Researcher: The target is an LprI family lysozyme inhibitor protein from Methylobacterium.

Target sequence: MDDAEVGLAKAQDARQAKLDPNGRRNLDPAQKAWRRFRDLECQLETGYDAEHPDRNGSIMPMLIEECETAMTERRTRDLTDQLACPGGDMSCER

Starting binder: MSAEMDRLLRFVEEQYEKVKAAGGKGKEDLDLDISQFLYVLKKKADSLSDDEIRYYTRRGIELIEEAKKIS

Folding the sequences together gives this model.
Amino acid sequence: MDDAEVGLAKAQDARQAKLDPNGRRNLDPAQKAWRRFRDLECQLETGYDAEHPDRNGSIMPMLIEECETAMTERRTRDLTDQLACPGGDMSCER
Amino acid sequence: MSAEMDRLLRFVEEQYEKVKAAGGKGKEDLDLDISQFLYVLKKKADSLSDDEIRYYTRRGIELIEEAKKIS
Repeated sequence: MDDAEVGLAKAQDARQAKLDPNGRRNLDPAQKAWRRFRDLECQLETGYDAEHPDRNGSIMPMLIEECETAMTERRTRDLTDQLACPGGDMSCER
Repeated sequence: MSAEMDRLLRFVEEQYEKVKAAGGKGKEDLDLDISQFLYVLKKKADSLSDDEIRYYTRRGIELIEEAKKIS
């Protein structure tokens, strides 16, 4: 998880450097909204139950961490220049 | 890709061994862990192959059956 957060921070900095002033103003709110979405989505995807803590097994922190790591790594790729293939290309670099 | 599911399965297997070694102490938590593993498997089914789904489902059911023998 910590490595994924470092990678995201680097990708965000790199994307900010490529943006004009308006884009830079929009990036921070977009990232804040995305992070809130990630946290909520991972609660949904794992079945986390905040209302009944005794229903969360000891596996639950691991389930949430795996989900958040995967979403963070995907967001990192979305923020870099590797998001789209040129038109008509059957494959993306991977 | 099943690396995530392998890590989760290994965690549940380790919890099973701990509960078994403790004479059943922690079985309620183990039962939750197995159930939550299978829940996540179901939610991720669209991203897994049919063979992966079959494998992880079978392992989860086997763990349920083995856990019943503890208590």

Modeller: All structures and binding effects here are computed, not measured.

Researcher: The first mutant swaps binder Q to R at position 15, D to E at 33, F to Y at 37 and Y to F at 39. Q15 grazes target S58, D33 hydrogen-bonds to S58 and I59, F37 brushes I59, and Y39 rests on T46. Harmful or helpful?

Modeller: Very harmful, by prediction, with no reliable docking. The longer glutamate may overshoot D33's partners, but no swap is isolated.

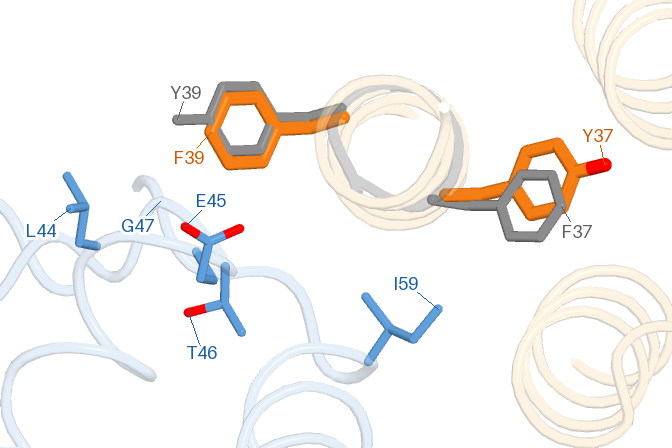
Y39F and F37Y overlaid on the starting pose near target T46 and I59, with old side chains gray, new ones orange and target residues blue. Only one of the repeated predictions is pictured each time, with dashes for its possible hydrogen bonds; the text follows the consensus of the predictions, so the two can differ.

Researcher: Would R to K at 7, F to H at 11, Q to F at 15 and Q to P at 36 change binding? R7 salt-bridges to target E66, F11 covers S58, I59 and M62, Q15 skims S58, and Q36 hydrogen-bonds to the R55 and G57 backbone.

Modeller: Yes, predicted binding is weaker, and the placement uncertain. Histidine is more polar than phenylalanine, and proline cannot supply glutamine's side-chain bonds; either could matter.

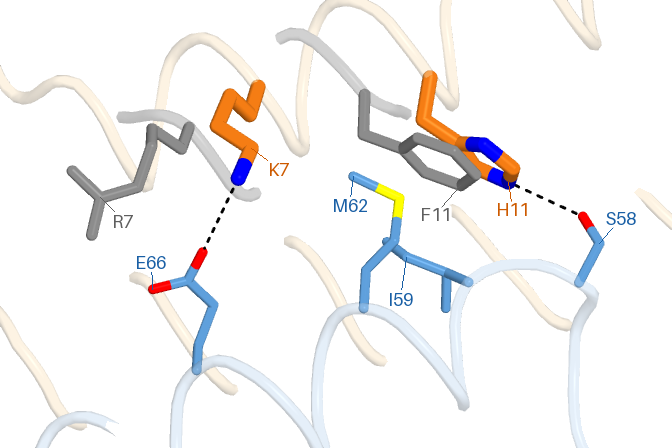
F11H and R7K beside target I59, M62 and E66.

Researcher: Any penalty from L to M at 8, L to I at 32, D to F at 33 and E to I at 65? L8 touches target M62 and L63, L32 touches R55 and G57, and D33 bonds to S58 and I59. The binder's E65 has no steady partner.

Modeller: Yes, a large predicted penalty, and no dependable complex. One suspect is phenylalanine at 33, whose ring cannot replace those hydrogen bonds.

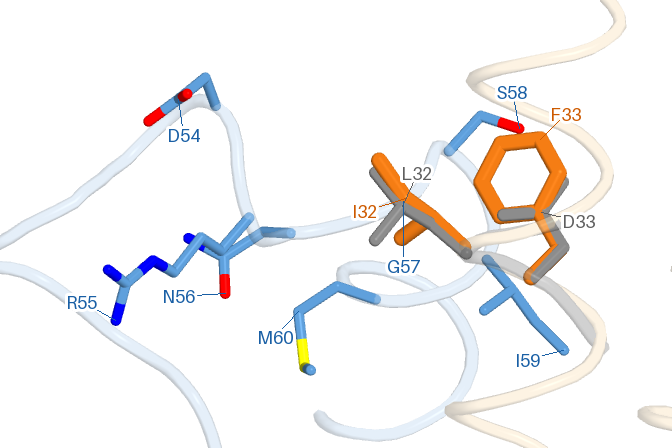
D33F and L32I on the starting pose, along target R55 to I59.

Researcher: Is E to H at 4 harmful or helpful? E4, on the binder's first helix, lies against the similarly charged target E66.

Modeller: Neither; the prediction is roughly neutral. H4 trades the like-charge pairing for a hydrogen bond to E66, apparently to little effect. The starting design remains the running best.

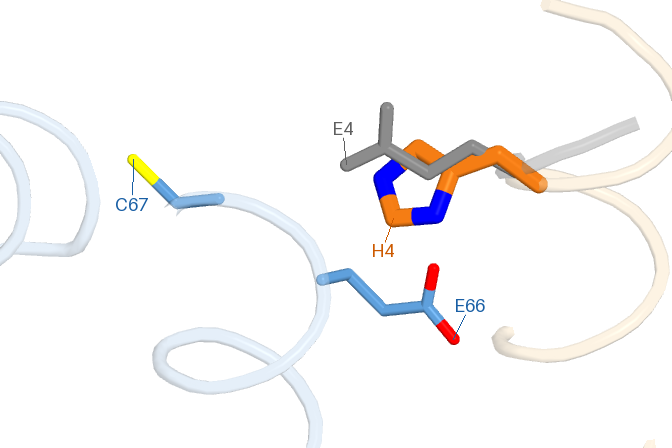
E4H beside target E66 and C67.

Researcher: Would F to K at 37 alter binding? That ring, on the second helix, only brushes target I59.

Modeller: Yes, the mutant is predicted to bind far more weakly, with no trustworthy pose. So slight a contact doesn't explain that. Perhaps the ring supports the binder's fold, or a charge is unwelcome beside I59.

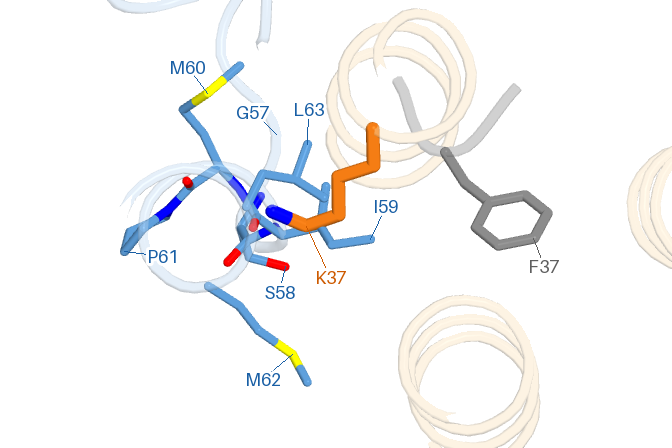
F37K overlaid on the starting pose, near target I59 and M60.

Researcher: Any penalty from F to L at 11, which covers target S58, I59 and M62?

Modeller: Yes, a heavy computed penalty, with no convincing placement. Leucine is still hydrophobic, so this patch seems to need the ring's broad surface too.

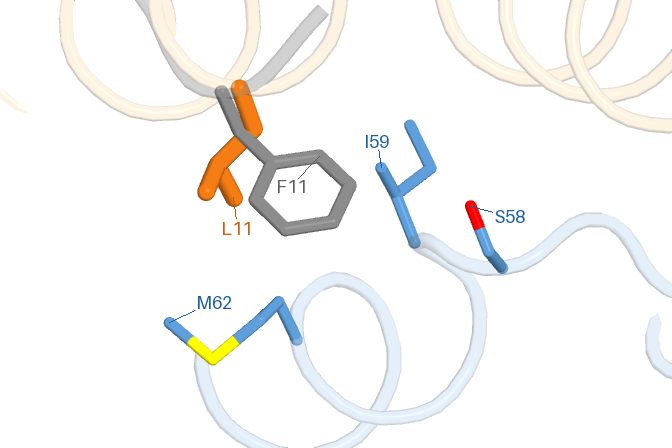
F11L facing target S58, I59 and M62.

Researcher: Is D to N at 33 harmful or helpful? D33 rests on target G57 and I59, hydrogen-bonding to S58's side chain and the S58 and I59 backbone.

Modeller: Helpful, by prediction, making this the running best. N33 keeps all those contacts, so they don't explain the gain. A neutral amide of the same size may be easier to bury where the target's loop meets its helix.

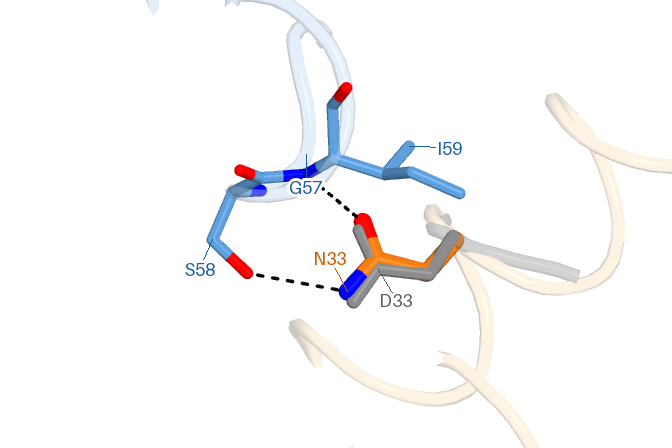
D33N against target G57, S58 and I59.

Researcher: Would binding differ with L to I at 32, N to Q at 33, Y to F at 39 and K to L at 43? L32 touches target R55 and G57, N33 bonds to S58 and I59, Y39 covers T46 and G47, and K43 salt-bridges to E45.

Modeller: Yes, it is predicted to be much weaker, and the docking is unreliable. Leucine cannot form the salt bridge and glutamine may be too long, though their effects can't be separated.

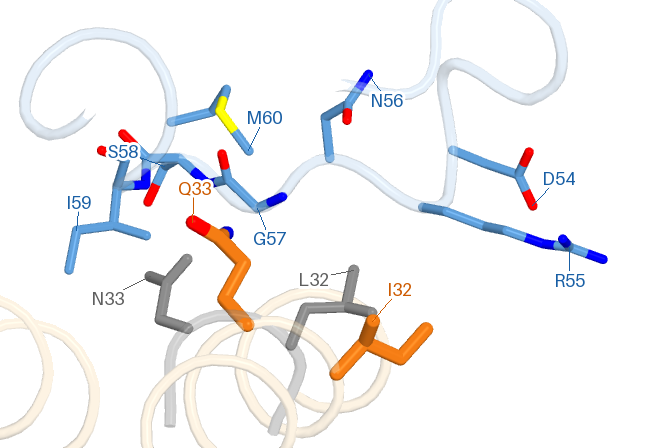
N33Q and L32I on the running best's pose, along target R55 to I59.

Researcher: Any penalty from L to P at 8? This first-helix leucine now sits against target I59, M62 and L63.

Modeller: None; it's a predicted bonus, and the new running best. P8 keeps M62 and L63 but releases I59. Binder Q36 exchanges I59 for M60, V40 gains T46, and E4 eases away from E66's charge. Proline usually strains helices, but here its compact ring may let the binder settle differently.

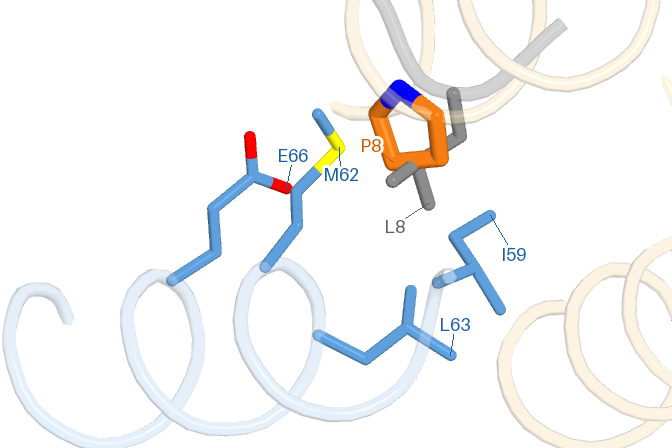
L8P near target I59, M62 and L63.

Researcher: Is E to H at 4 harmful or helpful now that E4 only grazes target E66?

Modeller: Neither; the computed result is about level, so E4 stays. H4 finds no lasting partner, suggesting little was there to gain or lose.

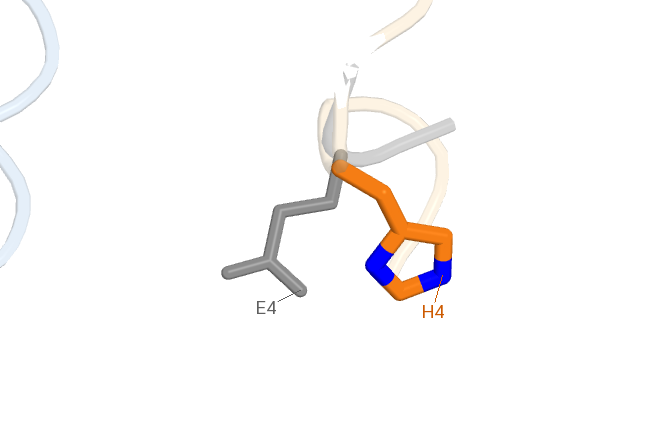
E4H, with no target residue near enough to draw.

Researcher: Would F to I at 11, Q to K at 15, D to E at 29 and N to A at 33 change binding? All four touch target S58: F11 by packing, Q15 faintly, and D29 and N33 through hydrogen bonds.

Modeller: Yes, modelled binding is far weaker, with no credible pose. Losing both the ring and N33's amide plausibly undermines the grip around S58.

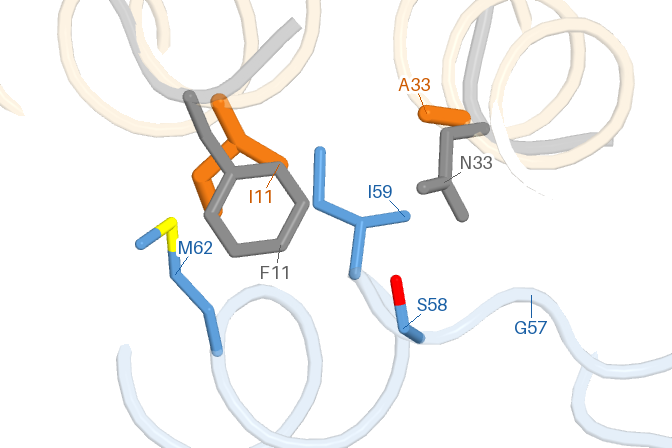
N33A and F11I on the running best's pose, around target S58, I59 and M62.

Researcher: Any penalty from P to M at 8, Q to K at 15, L to P at 32 and N to D at 33? P8 meets target M62 and L63, Q15 skims S58, L32 touches R55 and G57, and N33 bonds to S58 and I59.

Modeller: Yes, a large predicted one, despite new hydrogen bonds from K15 to target S58, Q36 to N56 and Y39 to L44's backbone. M8 exchanges M62 for E66, P32 loses G57, V40 loses T46, and E4 nears E66's charge again. D33 keeps its contacts. Undoing both earlier gains probably hurts, and proline may distort the second helix.

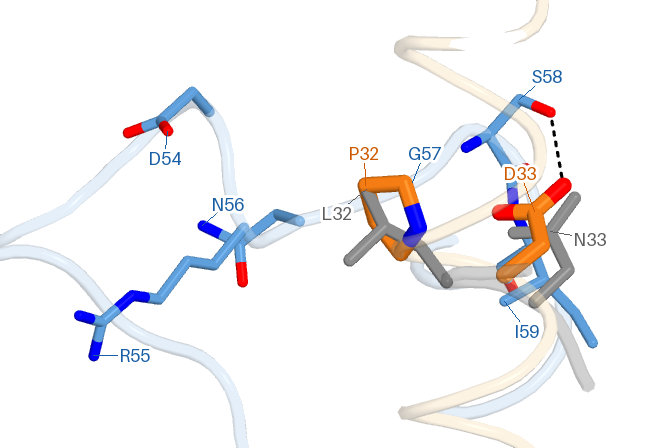
N33D and L32P along target R55 to I59.

Researcher: Are Q to L at 15, D to P at 29, L to I at 32 and V to A at 40 harmful or helpful together? Q15 skims target S58, D29 hydrogen-bonds to its side chain and backbone, L32 touches R55 and G57, and V40 meets T46 and L63.

Modeller: Very harmful, in the prediction. L15 and P29 lose steady contact, I32 only brushes D54, R55 and G57, and A40 keeps just L63. The hold on the target's loop appears to loosen, though the blame can't be apportioned.

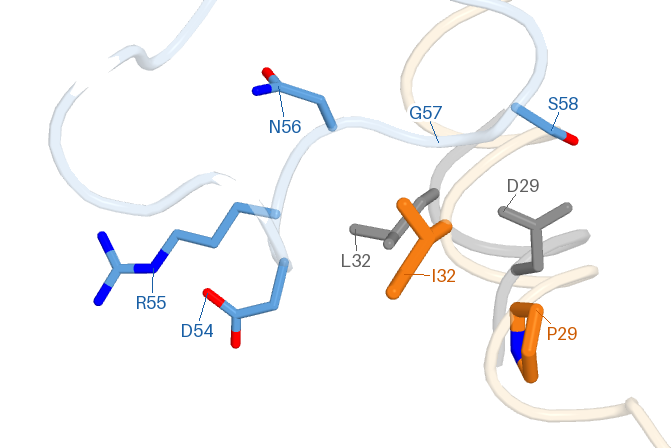
L32I and D29P near target R55, G57 and S58.

Researcher: Would S to N at 2, E to H at 4, Q to N at 36 and G to A at 60 change binding? Binder S2 and G60 have no steady partners, and E4 grazes target E66. Q36 bonds to the R55 and G57 backbone and touches N56 and M60.

Modeller: Yes, predicted binding is stronger, and all four enter the running best. H4 hydrogen-bonds to target E66 and E73 and rests on T69 and A70. N36 keeps the backbone bonds and M60, trading N56 for I59. N2 and A60 make no steady contact, though alanine may stabilize the third helix. Since H4 alone was neutral twice, the combination gets the credit.

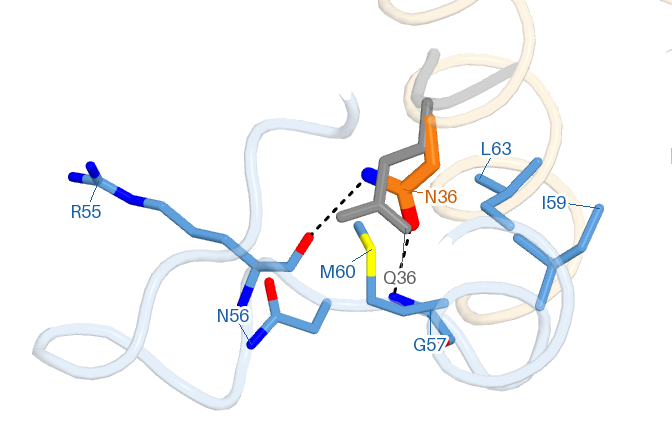
Q36N among target R55, G57, I59 and M60.

Researcher: Any penalty from V to I at 40, which sits against target T46 and L63?

Modeller: Yes, a predicted penalty. I40 has the same partners, so contacts don't explain it; the extra carbon may crowd a snug site.

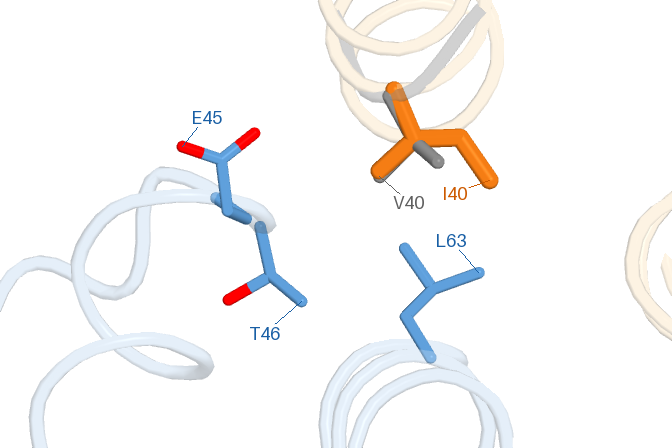
V40I beside target T46 and L63.

Researcher: Are R to E at 7, F to L at 11, D to S at 29 and L to M at 32 harmful or helpful? R7 salt-bridges to target E65 and E66, F11 covers S58, I59 and M62, D29 bonds to S58, and L32 touches R55 and G57.

Modeller: Very harmful, as modelled, with no dependable placement. L11 was already costly alone, and E7 would presumably repel the target's glutamates.

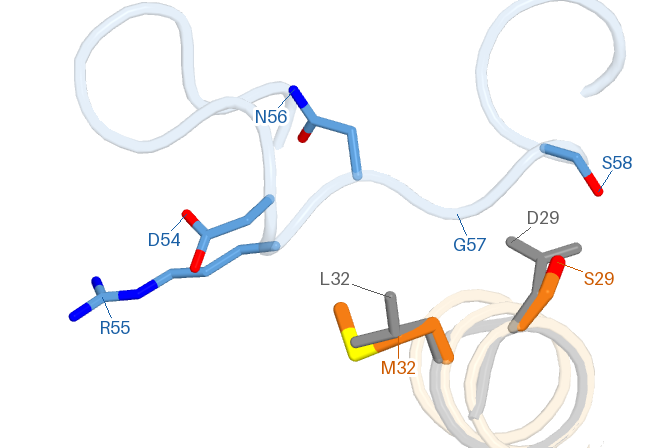
L32M and D29S on the running best's pose, near target R55, G57 and S58.

Researcher: Which design is best overall?

Modeller: The one carrying N2, H4, P8, N33, N36 and A60. It is predicted to bind far better than the start, with a confidently modelled interface.

Final binder: MNAHMDRPLRFVEEQYEKVKAAGGKGKEDLDLNISNFLYVLKKKADSLSDDEIRYYTRRAIELIEEAKKIS

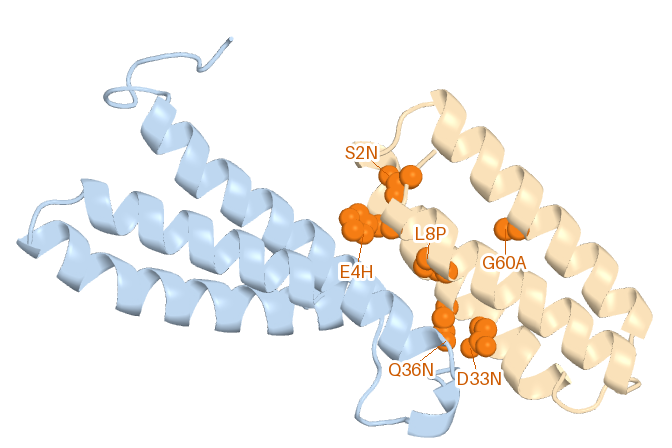
The final complex, target pale blue and binder pale orange, with changed side chains as orange spheres.

Researcher: What does this target want from a binder?

Modeller: The predictions favor short polar side chains along the target's R55 to I59 stretch: D29, N36 and neutral N33, with L32 packing alongside. Against target I59, M62 and L63, they favor aromatic F11, compact P8 and modest V40. Binder Y39 covers target T46 and G47, while R7, K43 and H4 complement the target's glutamates.

Single swaps argue against leucine at 11, lysine at 37, isoleucine at 40 and restoring aspartate at 33. Longer residues at 29 or 33 and a negative charge at 7 also look unfavorable, though that evidence comes only from combined swaps.